# Side-chain replacements in a minibinder for an actinomycete regulator

Our target was a helix-turn-helix transcriptional regulator from Actinomycetes.

Target sequence: MVDVNDLSWPRHLLDQLRQSTWPRRFHLLAAFLTKRLEQHPHAPRADLVEALARIHRTRGTIPISGLAQDVGLSRRRLSSLFDLETGLSPKQVARIARFTHAKYLVQRGAQPSDVAAMAGYSDQPHLSREWKSMTGWTLRQSKDDFPLLQDTDMLPA

Starting binder: MDEKERKEIAKKAAEKLNEIRLKALENPEISDEDFVQTIIAVRRFVRLLVELGILDEKEEKKALKKK

This is the structural model for those sequences.
């Protein structure tokens, strides 16, 4: 449990943020937050870790209905644990893992019908709906116009 | 720094942290451990911004679901 007094902003940090460009601000915040988290160590529950690992190993195709049983939790308890520890439902984590695999396959040149089959979507229309929901772009737009902006935003200048 | 400026910094930081999470998860060879830690660590970072009173829960959910 985190003490509210431990989370107050240091005055010098606020002055540094005001005086800095956005890349420097992000660095300062990340460093500050990292130090705060190190002062309050958190060991996630083993059942959460196993549930996340199973979602990852199956690339998001594991049925959520059975995941709770696999790790010894009720469905309600699993959902509450995921919300608390990840901010996402088990279904949402699975969607991310599945989509991440689909994105990787598209980047390697796989055709949309093959991507749907390989990544565990029911059909190509299902993949297309999920792709647009997750990216805001159609699969066709993403295949031809892979966004350099995402990579540039994450790389140092 | 006024409250508006702090909220804008926190919102942009949360969005950037989630972008970093998604980029890390794009590695198909990421270990189970790194997958788990990446998902949990970003949640904890963004949660701290909410607990500092500068990001509301609506903006937290929006930032964490922006993919």
């Amino acid at each position: 449990m985190v003490d509210v007094n431990d989370l107050s902003w240091p005055r010098h940090l606020l002055d540094q943020l005001r005086q800095s460009t956005w890349p420097r601000r992000f660095h300062l915040l990340a460093a500050f937050l990292t130090k705060r988290l190190e002062q309050h160590p958190h060991a996630p529950r083993a059942d959460l870790v196993e549930a996340l690992a199973r979602i990852h190993r199956t690339r998001g195709t594991i049925p959520i209905s059975g995941l709770a049983q696999d790790v010894g939790l009720s469905r309600r308890r699993l959902s509450s644990l995921f919300d608390l520890e990840t901010g996402l439902s088990p279904k949402q984590v699975a969607r991310i893992a599945r989509f991440t695999h689909a994105k990787y396959l598209v980047q390697r040149g796989a055709q949309p019908s093959d991507v749907a089959a390989m990544a565990g979507y029911s059909d190509q229309p299902h993949l297309s709906r999920e792709w647009k929901s997750m990216t805001g772009w159609t699969l066709r737009q993403s295949k031809d116009d892979f966004p350099l902006l995402q990579d540039t935003d994450m790389l140092p200048a | 720094m006024d409250e508006k400026e702090r909220k804008e910094i926190a919102k942009k930081a949360a969005e950037k942290l989630n972008e970093i999470r998604l980029k890390a998860l794009e590695n198909p060879e990421i270990s189970d451990e790194d997958f788990v830690q990446t998902i949990i660590a970003v949640r904890r970072f963004v949660r701290l911004l909410v607990e500092l009173g500068i990001l509301d829960e609506k903006e937290e959910k929006k930032a964490l679901k922006k993919k």

Every structure and binding effect described here was predicted by computation, not measured.

## Step 1: p.Glu8Gln and p.Ala13Gly

Here's the takeaway for p.Glu8Gln with p.Ala13Gly: predicted binding held steady, so the starting design remained the template, our best so far. On the binder's first helix, position 8 had no lasting target contact either way. Ala13 only grazed target Phe26 and Leu29, so there was probably little to lose.

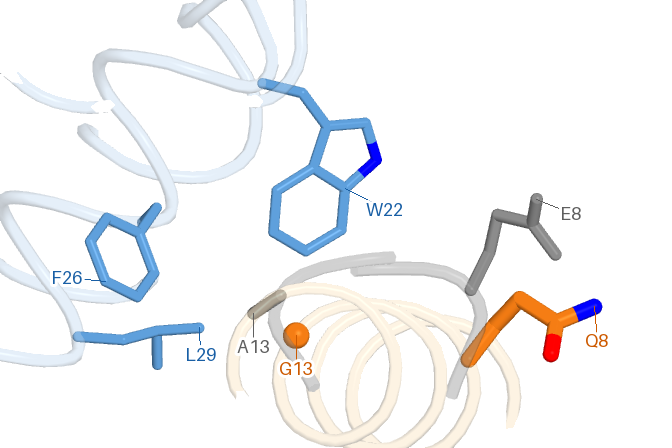
Binder p.Ala13Gly and p.Glu8Gln with target Trp22, Phe26 and Leu29, showing old side chains in gray, new ones in orange and target residues in blue. Only one of the repeated predictions is pictured each time, with dashes for its possible hydrogen bonds; the text follows the consensus of the predictions, so the two can differ.

## Step 2: p.Lys12Arg

The replacement p.Lys12Arg likely made the binder neither tighter nor looser, and the template stayed. Both long, positive side chains lay against target Trp22 from helix 1, apparently doing the same job.

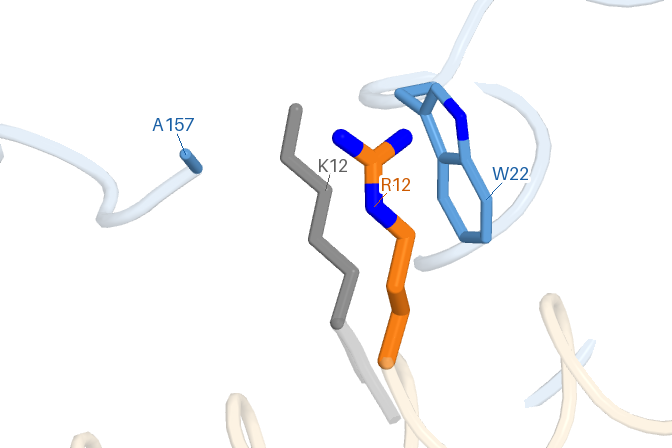
Binder p.Lys12Arg with target Trp22 and Ala157.

## Step 3: p.Leu17Lys and p.Leu49Lys

In terms of predicted binding, p.Leu17Lys with p.Leu49Lys was a large setback. The binder's Leu17, in helix 1, had touched target Phe26, and its Leu49, in helix 2, target Leu33. The variant could not be placed reliably, perhaps because charges suited these greasy surfaces poorly.

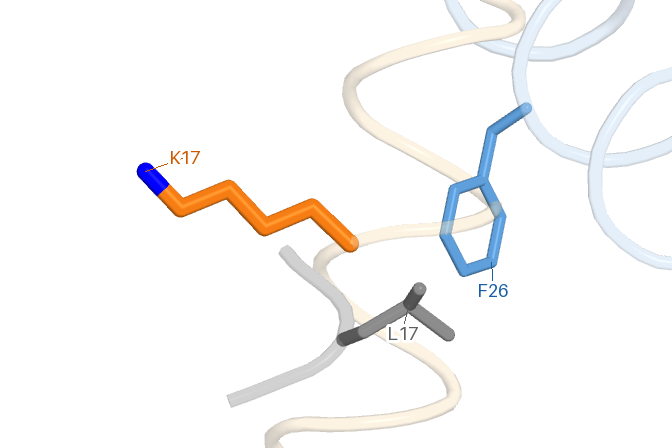
Binder p.Leu17Lys, laid onto the template's pose, with target Phe26.

## Step 4: p.Ile9Leu and p.Leu64Phe

Following p.Ile9Leu and p.Leu64Phe, predicted binding was enhanced, and this became the template. Binder position 9 traded target Leu17 and Arg25 for Trp22, while other helix 1 contacts rearranged. In helix 3, Phe64 merely brushed target Gly87 and Leu88. Leucine's different branching may have suited the tryptophan, but neither replacement was tested alone.

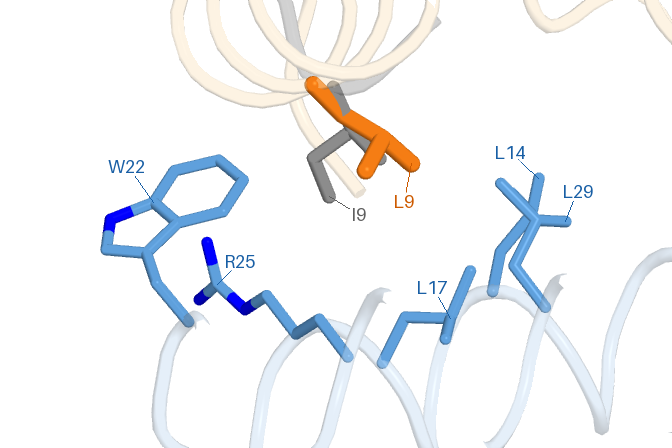
Binder p.Ile9Leu with target Leu14, Leu17, Trp22, Arg25 and Leu29.

## Step 5: p.Leu52Trp and p.Ile54Phe

The takeaway for p.Leu52Trp with p.Ile54Phe: predicted binding deteriorated, so we kept the template. In helix 2, Leu52 had met target Pro10 and Phe32; tryptophan reached Ser8, Trp9, Phe32, Leu33 and Arg36. Binder loop position 54 switched from target Leu14 to Trp9. The rings may have been too bulky, despite their wider reach.

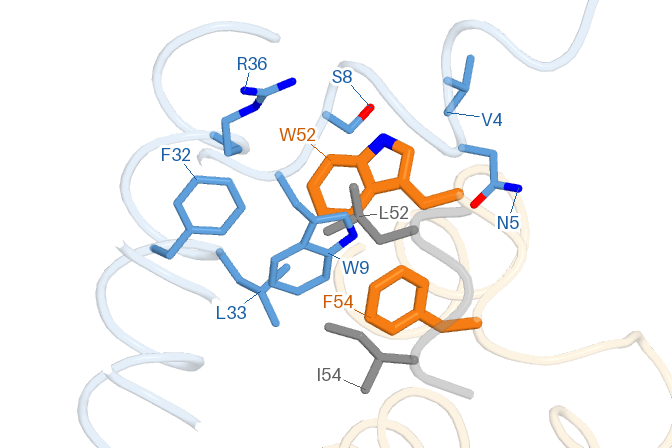
Binder p.Leu52Trp and p.Ile54Phe with target residues including Ser8, Trp9, Phe32, Leu33 and Arg36.

## Step 6: p.Val36Ile and p.Arg43Gly

Together, p.Val36Ile and p.Arg43Gly likely made a looser binder than the template. Both sat in helix 2. Ile36 kept valine's contacts with target Val49 and Leu52 and added Ala53. But Arg43 had hydrogen-bonded to the target backbone at Asp83 and Leu84 and lain along Glu85, Thr86 and Gly87. Glycine gave up nearly all of that, plausibly explaining why the binder shifted.

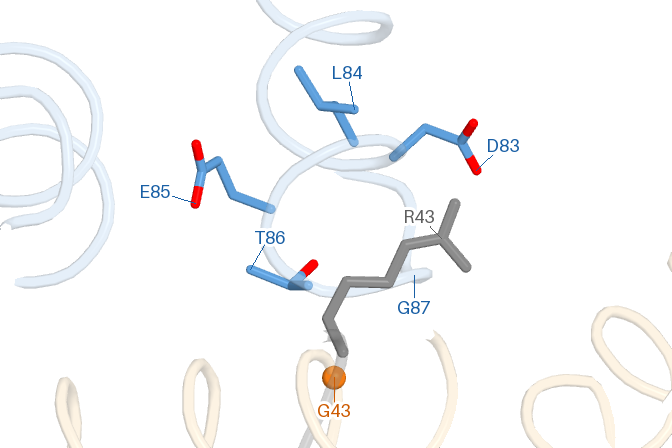
Binder p.Arg43Gly with target Asp83 through Gly87.

## Step 7: p.Leu25Tyr and p.Phe35Thr

For predicted binding, p.Leu25Tyr with p.Phe35Thr fell far below the template. Leu25 in helix 1 had rested on target Ile96, and Phe35 in helix 2 on target Leu52 and His56. No dependable binding position emerged; enlarging one hydrophobic residue while shrinking the other may have spoiled the fit.

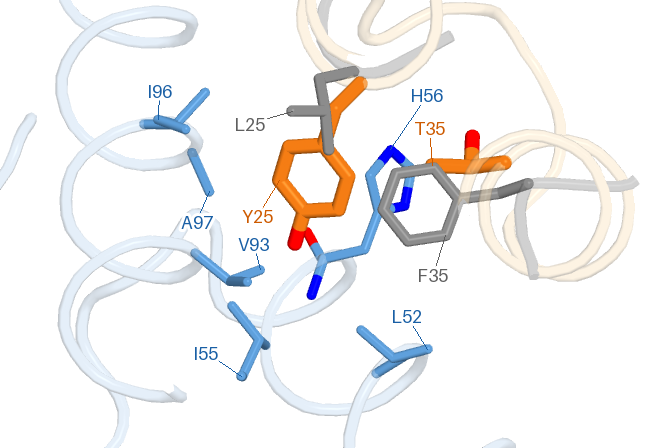
Binder p.Leu25Tyr and p.Phe35Thr with target residues including Leu52, His56, Val93 and Ile96.

## Step 8: p.Glu19Tyr and p.Arg21Gln

After p.Glu19Tyr and p.Arg21Gln, both in helix 1, predicted binding was sharply reduced. Glu19 had no stable target partner, whereas Arg21 had leaned on target Leu88. That made the arginine the likelier loss, though the variant's placement was too uncertain to tell.

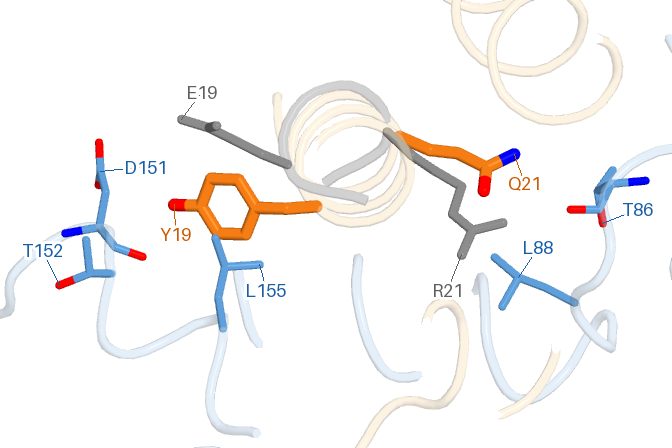
Binder p.Glu19Tyr and p.Arg21Gln, laid onto the template's pose, with target residues including Thr86, Leu88 and Leu155.

## Step 9: p.Arg21Ala and p.Phe45Leu

Here's the takeaway for p.Arg21Ala with p.Phe45Leu: predicted binding deteriorated greatly. In helix 2, Leu45 preserved phenylalanine's contacts with target Leu33 and Leu37. Ala21, however, no longer reached target Leu88, and the binder moved. Suspicion again fell on losing arginine.

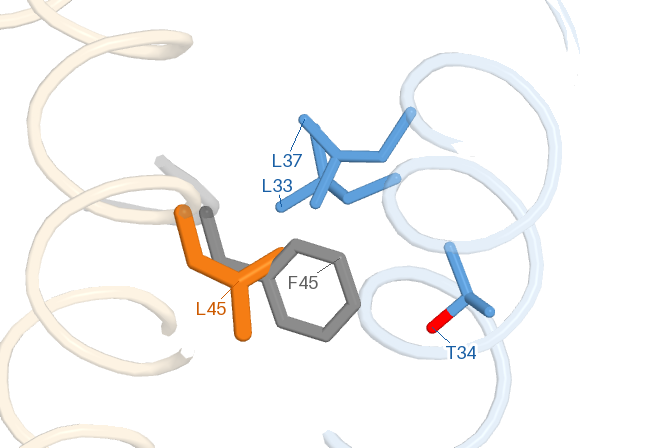
Binder p.Phe45Leu with target Leu33, Thr34 and Leu37.

## Step 10: p.Leu22Phe

With p.Leu22Phe, the binder was likely neither tighter nor looser, so the template stood. This helix 1 position lost its hold on target Ile96, suggesting that contact was dispensable.

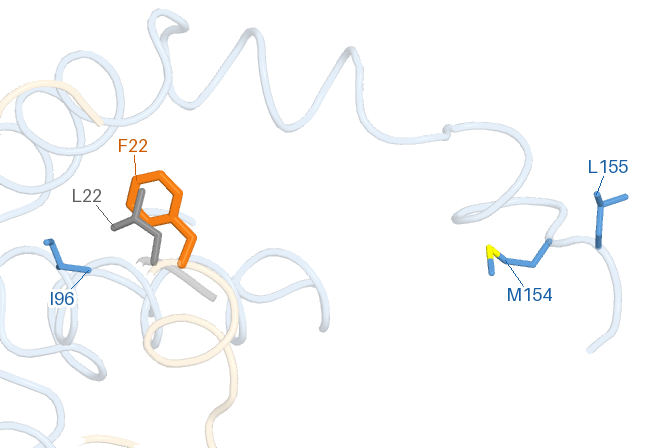
Binder p.Leu22Phe with target Ile96, Met154 and Leu155.

## Step 11: p.Glu5Lys and p.Arg21Tyr

In binding terms, p.Glu5Lys with p.Arg21Tyr was predicted to be a long way backward, and the complex was uncertain. Glu5 in helix 1 had touched target Arg18, which might repel lysine. And tyrosine, like glutamine and alanine, lacked the long, flexible, charged side chain Arg21 had laid against target Leu88.

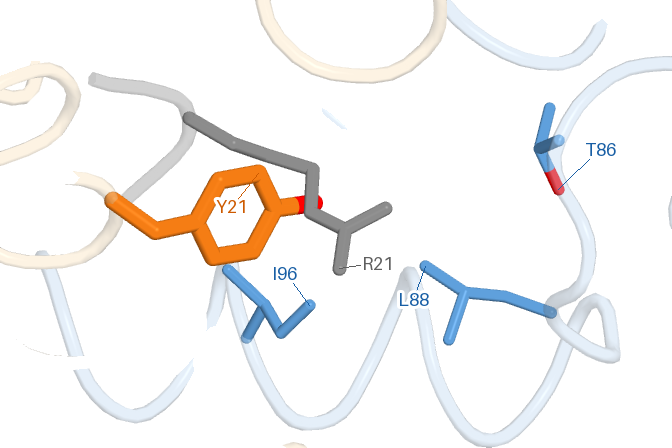
Binder p.Arg21Tyr with target Thr86, Leu88 and Ile96.

## Step 12: p.Ser31Leu and p.Lys67Tyr

Following p.Ser31Leu and p.Lys67Tyr, predicted binding dropped steeply, with no trustworthy placement. Ser31, in the loop before helix 2, had only skimmed target His56, and the terminal Lys67 had no steady partner. The contacts did not explain this result.

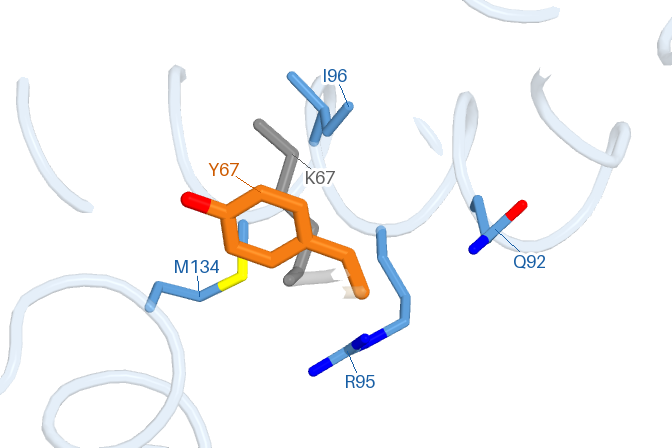
Binder p.Lys67Tyr with target Gln92, Arg95, Ile96 and Met134.

## Step 13: p.Glu5Ile and p.Phe35Ile

The takeaway for p.Glu5Ile with p.Phe35Ile: predicted binding deteriorated. Binder position 5 moved from target Arg18 to Arg25. Ile35 kept target His56 but lost Leu52, and the binder shifted. Like threonine earlier, isoleucine may have been too small to stand in for the ring.

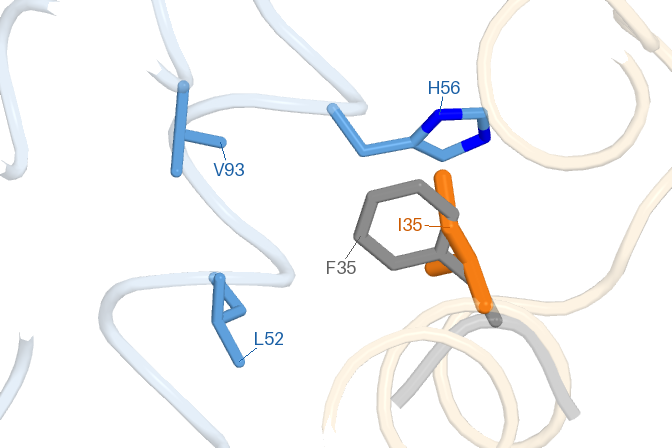
Binder p.Phe35Ile with target Leu52, His56 and Val93.

## Step 14: p.Ile39Leu

The replacement p.Ile39Leu likely made a tighter binder, and it became the template. From helix 2, leucine kept isoleucine's contact with target Thr86 and added Val93. Branching farther from the backbone probably suited this patch, and leucine also favors helices.

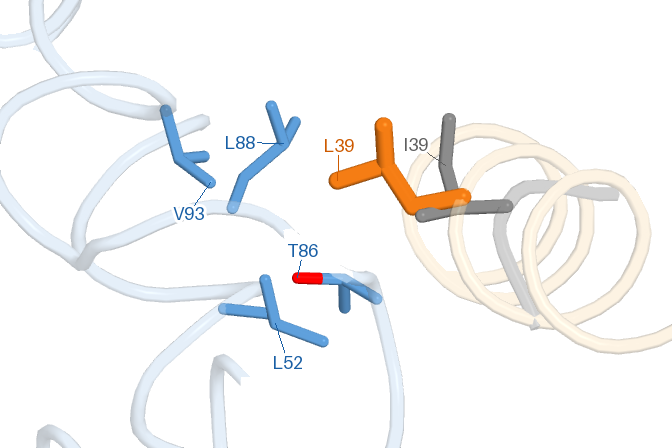
Binder p.Ile39Leu with target Leu52, Thr86, Leu88 and Val93.

## Step 15: p.Ile40Phe and p.Phe45Glu

For predicted binding, p.Ile40Phe with p.Phe45Glu was a move backward from the template. In helix 2, Phe40 spread beyond target Pro44 to Leu48, Val49, Leu52, Glu85 and Thr86. Glu45 formed a salt bridge with target Arg36 but gave up Leu33 and Thr34. The binder shifted, perhaps through crowding or lost hydrophobic cover.

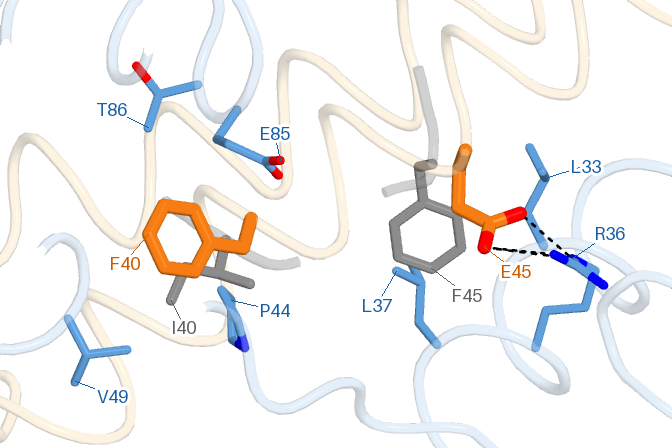
Binder p.Ile40Phe and p.Phe45Glu with target residues including Leu33, Arg36, Pro44 and Val49.

## Step 16: p.Pro28Glu and p.Arg43Gly

After p.Pro28Glu and p.Arg43Gly, predicted binding was greatly reduced. Binder loop position 28 exchanged a faint contact with target Met154 for faint ones with Tyr104 and Gln107. Gly43 again forfeited the hydrogen bonds to the target backbone, and the binder again moved. Removing proline may also have loosened the loop.

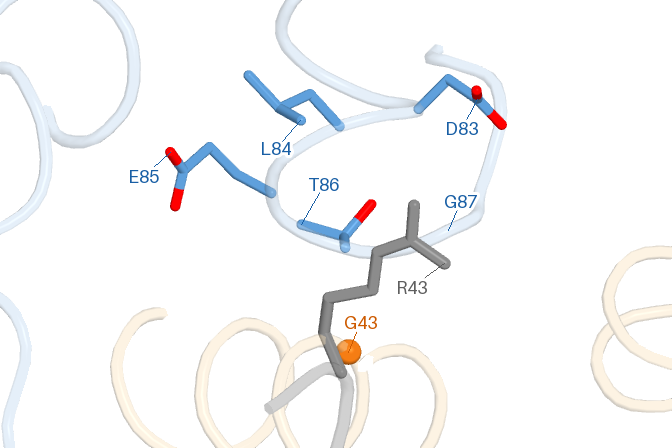
Binder p.Arg43Gly with target Asp83, Leu84, Glu85, Thr86 and Gly87.

## Step 17: p.Asp32Glu and p.Leu48Glu

Here's the takeaway for p.Asp32Glu with p.Leu48Glu: predicted binding improved, and both helix 2 replacements entered the template. Glu32 kept the salt bridge to target Arg57 and lay against His56 instead of hydrogen-bonding to it. Glu48 retained leucine's contacts with target Leu33 and Leu37 while forming a salt bridge with Arg36. Unlike Glu45, it added that bridge without leaving Leu33, which may explain the gain, though either replacement could have contributed.

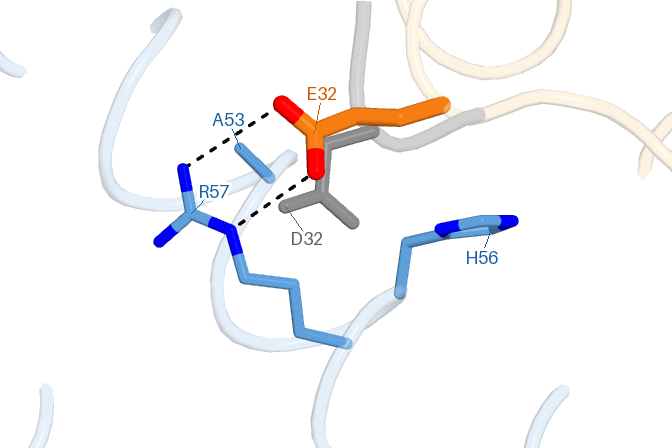
Binder p.Asp32Glu with target Ala53, His56 and Arg57.

## What the target wants from a binder

The best design carried p.Ile9Leu, p.Asp32Glu, p.Ile39Leu, p.Leu48Glu and p.Leu64Phe, and was predicted to bind far better than the start, with a confidently modelled interface.

Final binder: MDEKERKELAKKAAEKLNEIRLKALENPEISEEDFVQTLIAVRRFVRELVELGILDEKEEKKAFKKK

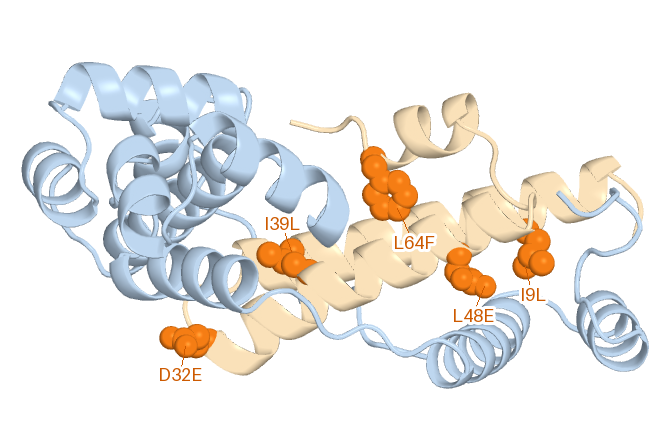
The final complex, with the target pale blue, the binder pale orange and side chains that differ from the start as orange spheres.

The predictions favored a hydrophobic face on the binder's helix 2: Phe35, Val36 and Ile40 around target Leu52, and Phe45 and Leu49 against target Leu33. They favored leucine at binder position 39, the only gain isolated, although its contacts did not persist in the final model. At the edges, they favored binder Glu32 and Glu48, facing target Arg57 and Arg36.

Elsewhere on the binder, the models favored Leu9 against target Trp22, Leu25 against target Ile96, Arg21 against target Leu88, and Arg43 gripping the target backbone at Asp83 and Leu84. Binder positions 8, 12, 13 and 22 tolerated the changes tried.

The predictions argued against removing Arg21 or Arg43, shrinking Phe35, putting lysines at binder positions 17 and 49, or adding bulky rings at 40, 52 and 54. Those warnings all came from paired replacements, so the blame on any single position remained an inference.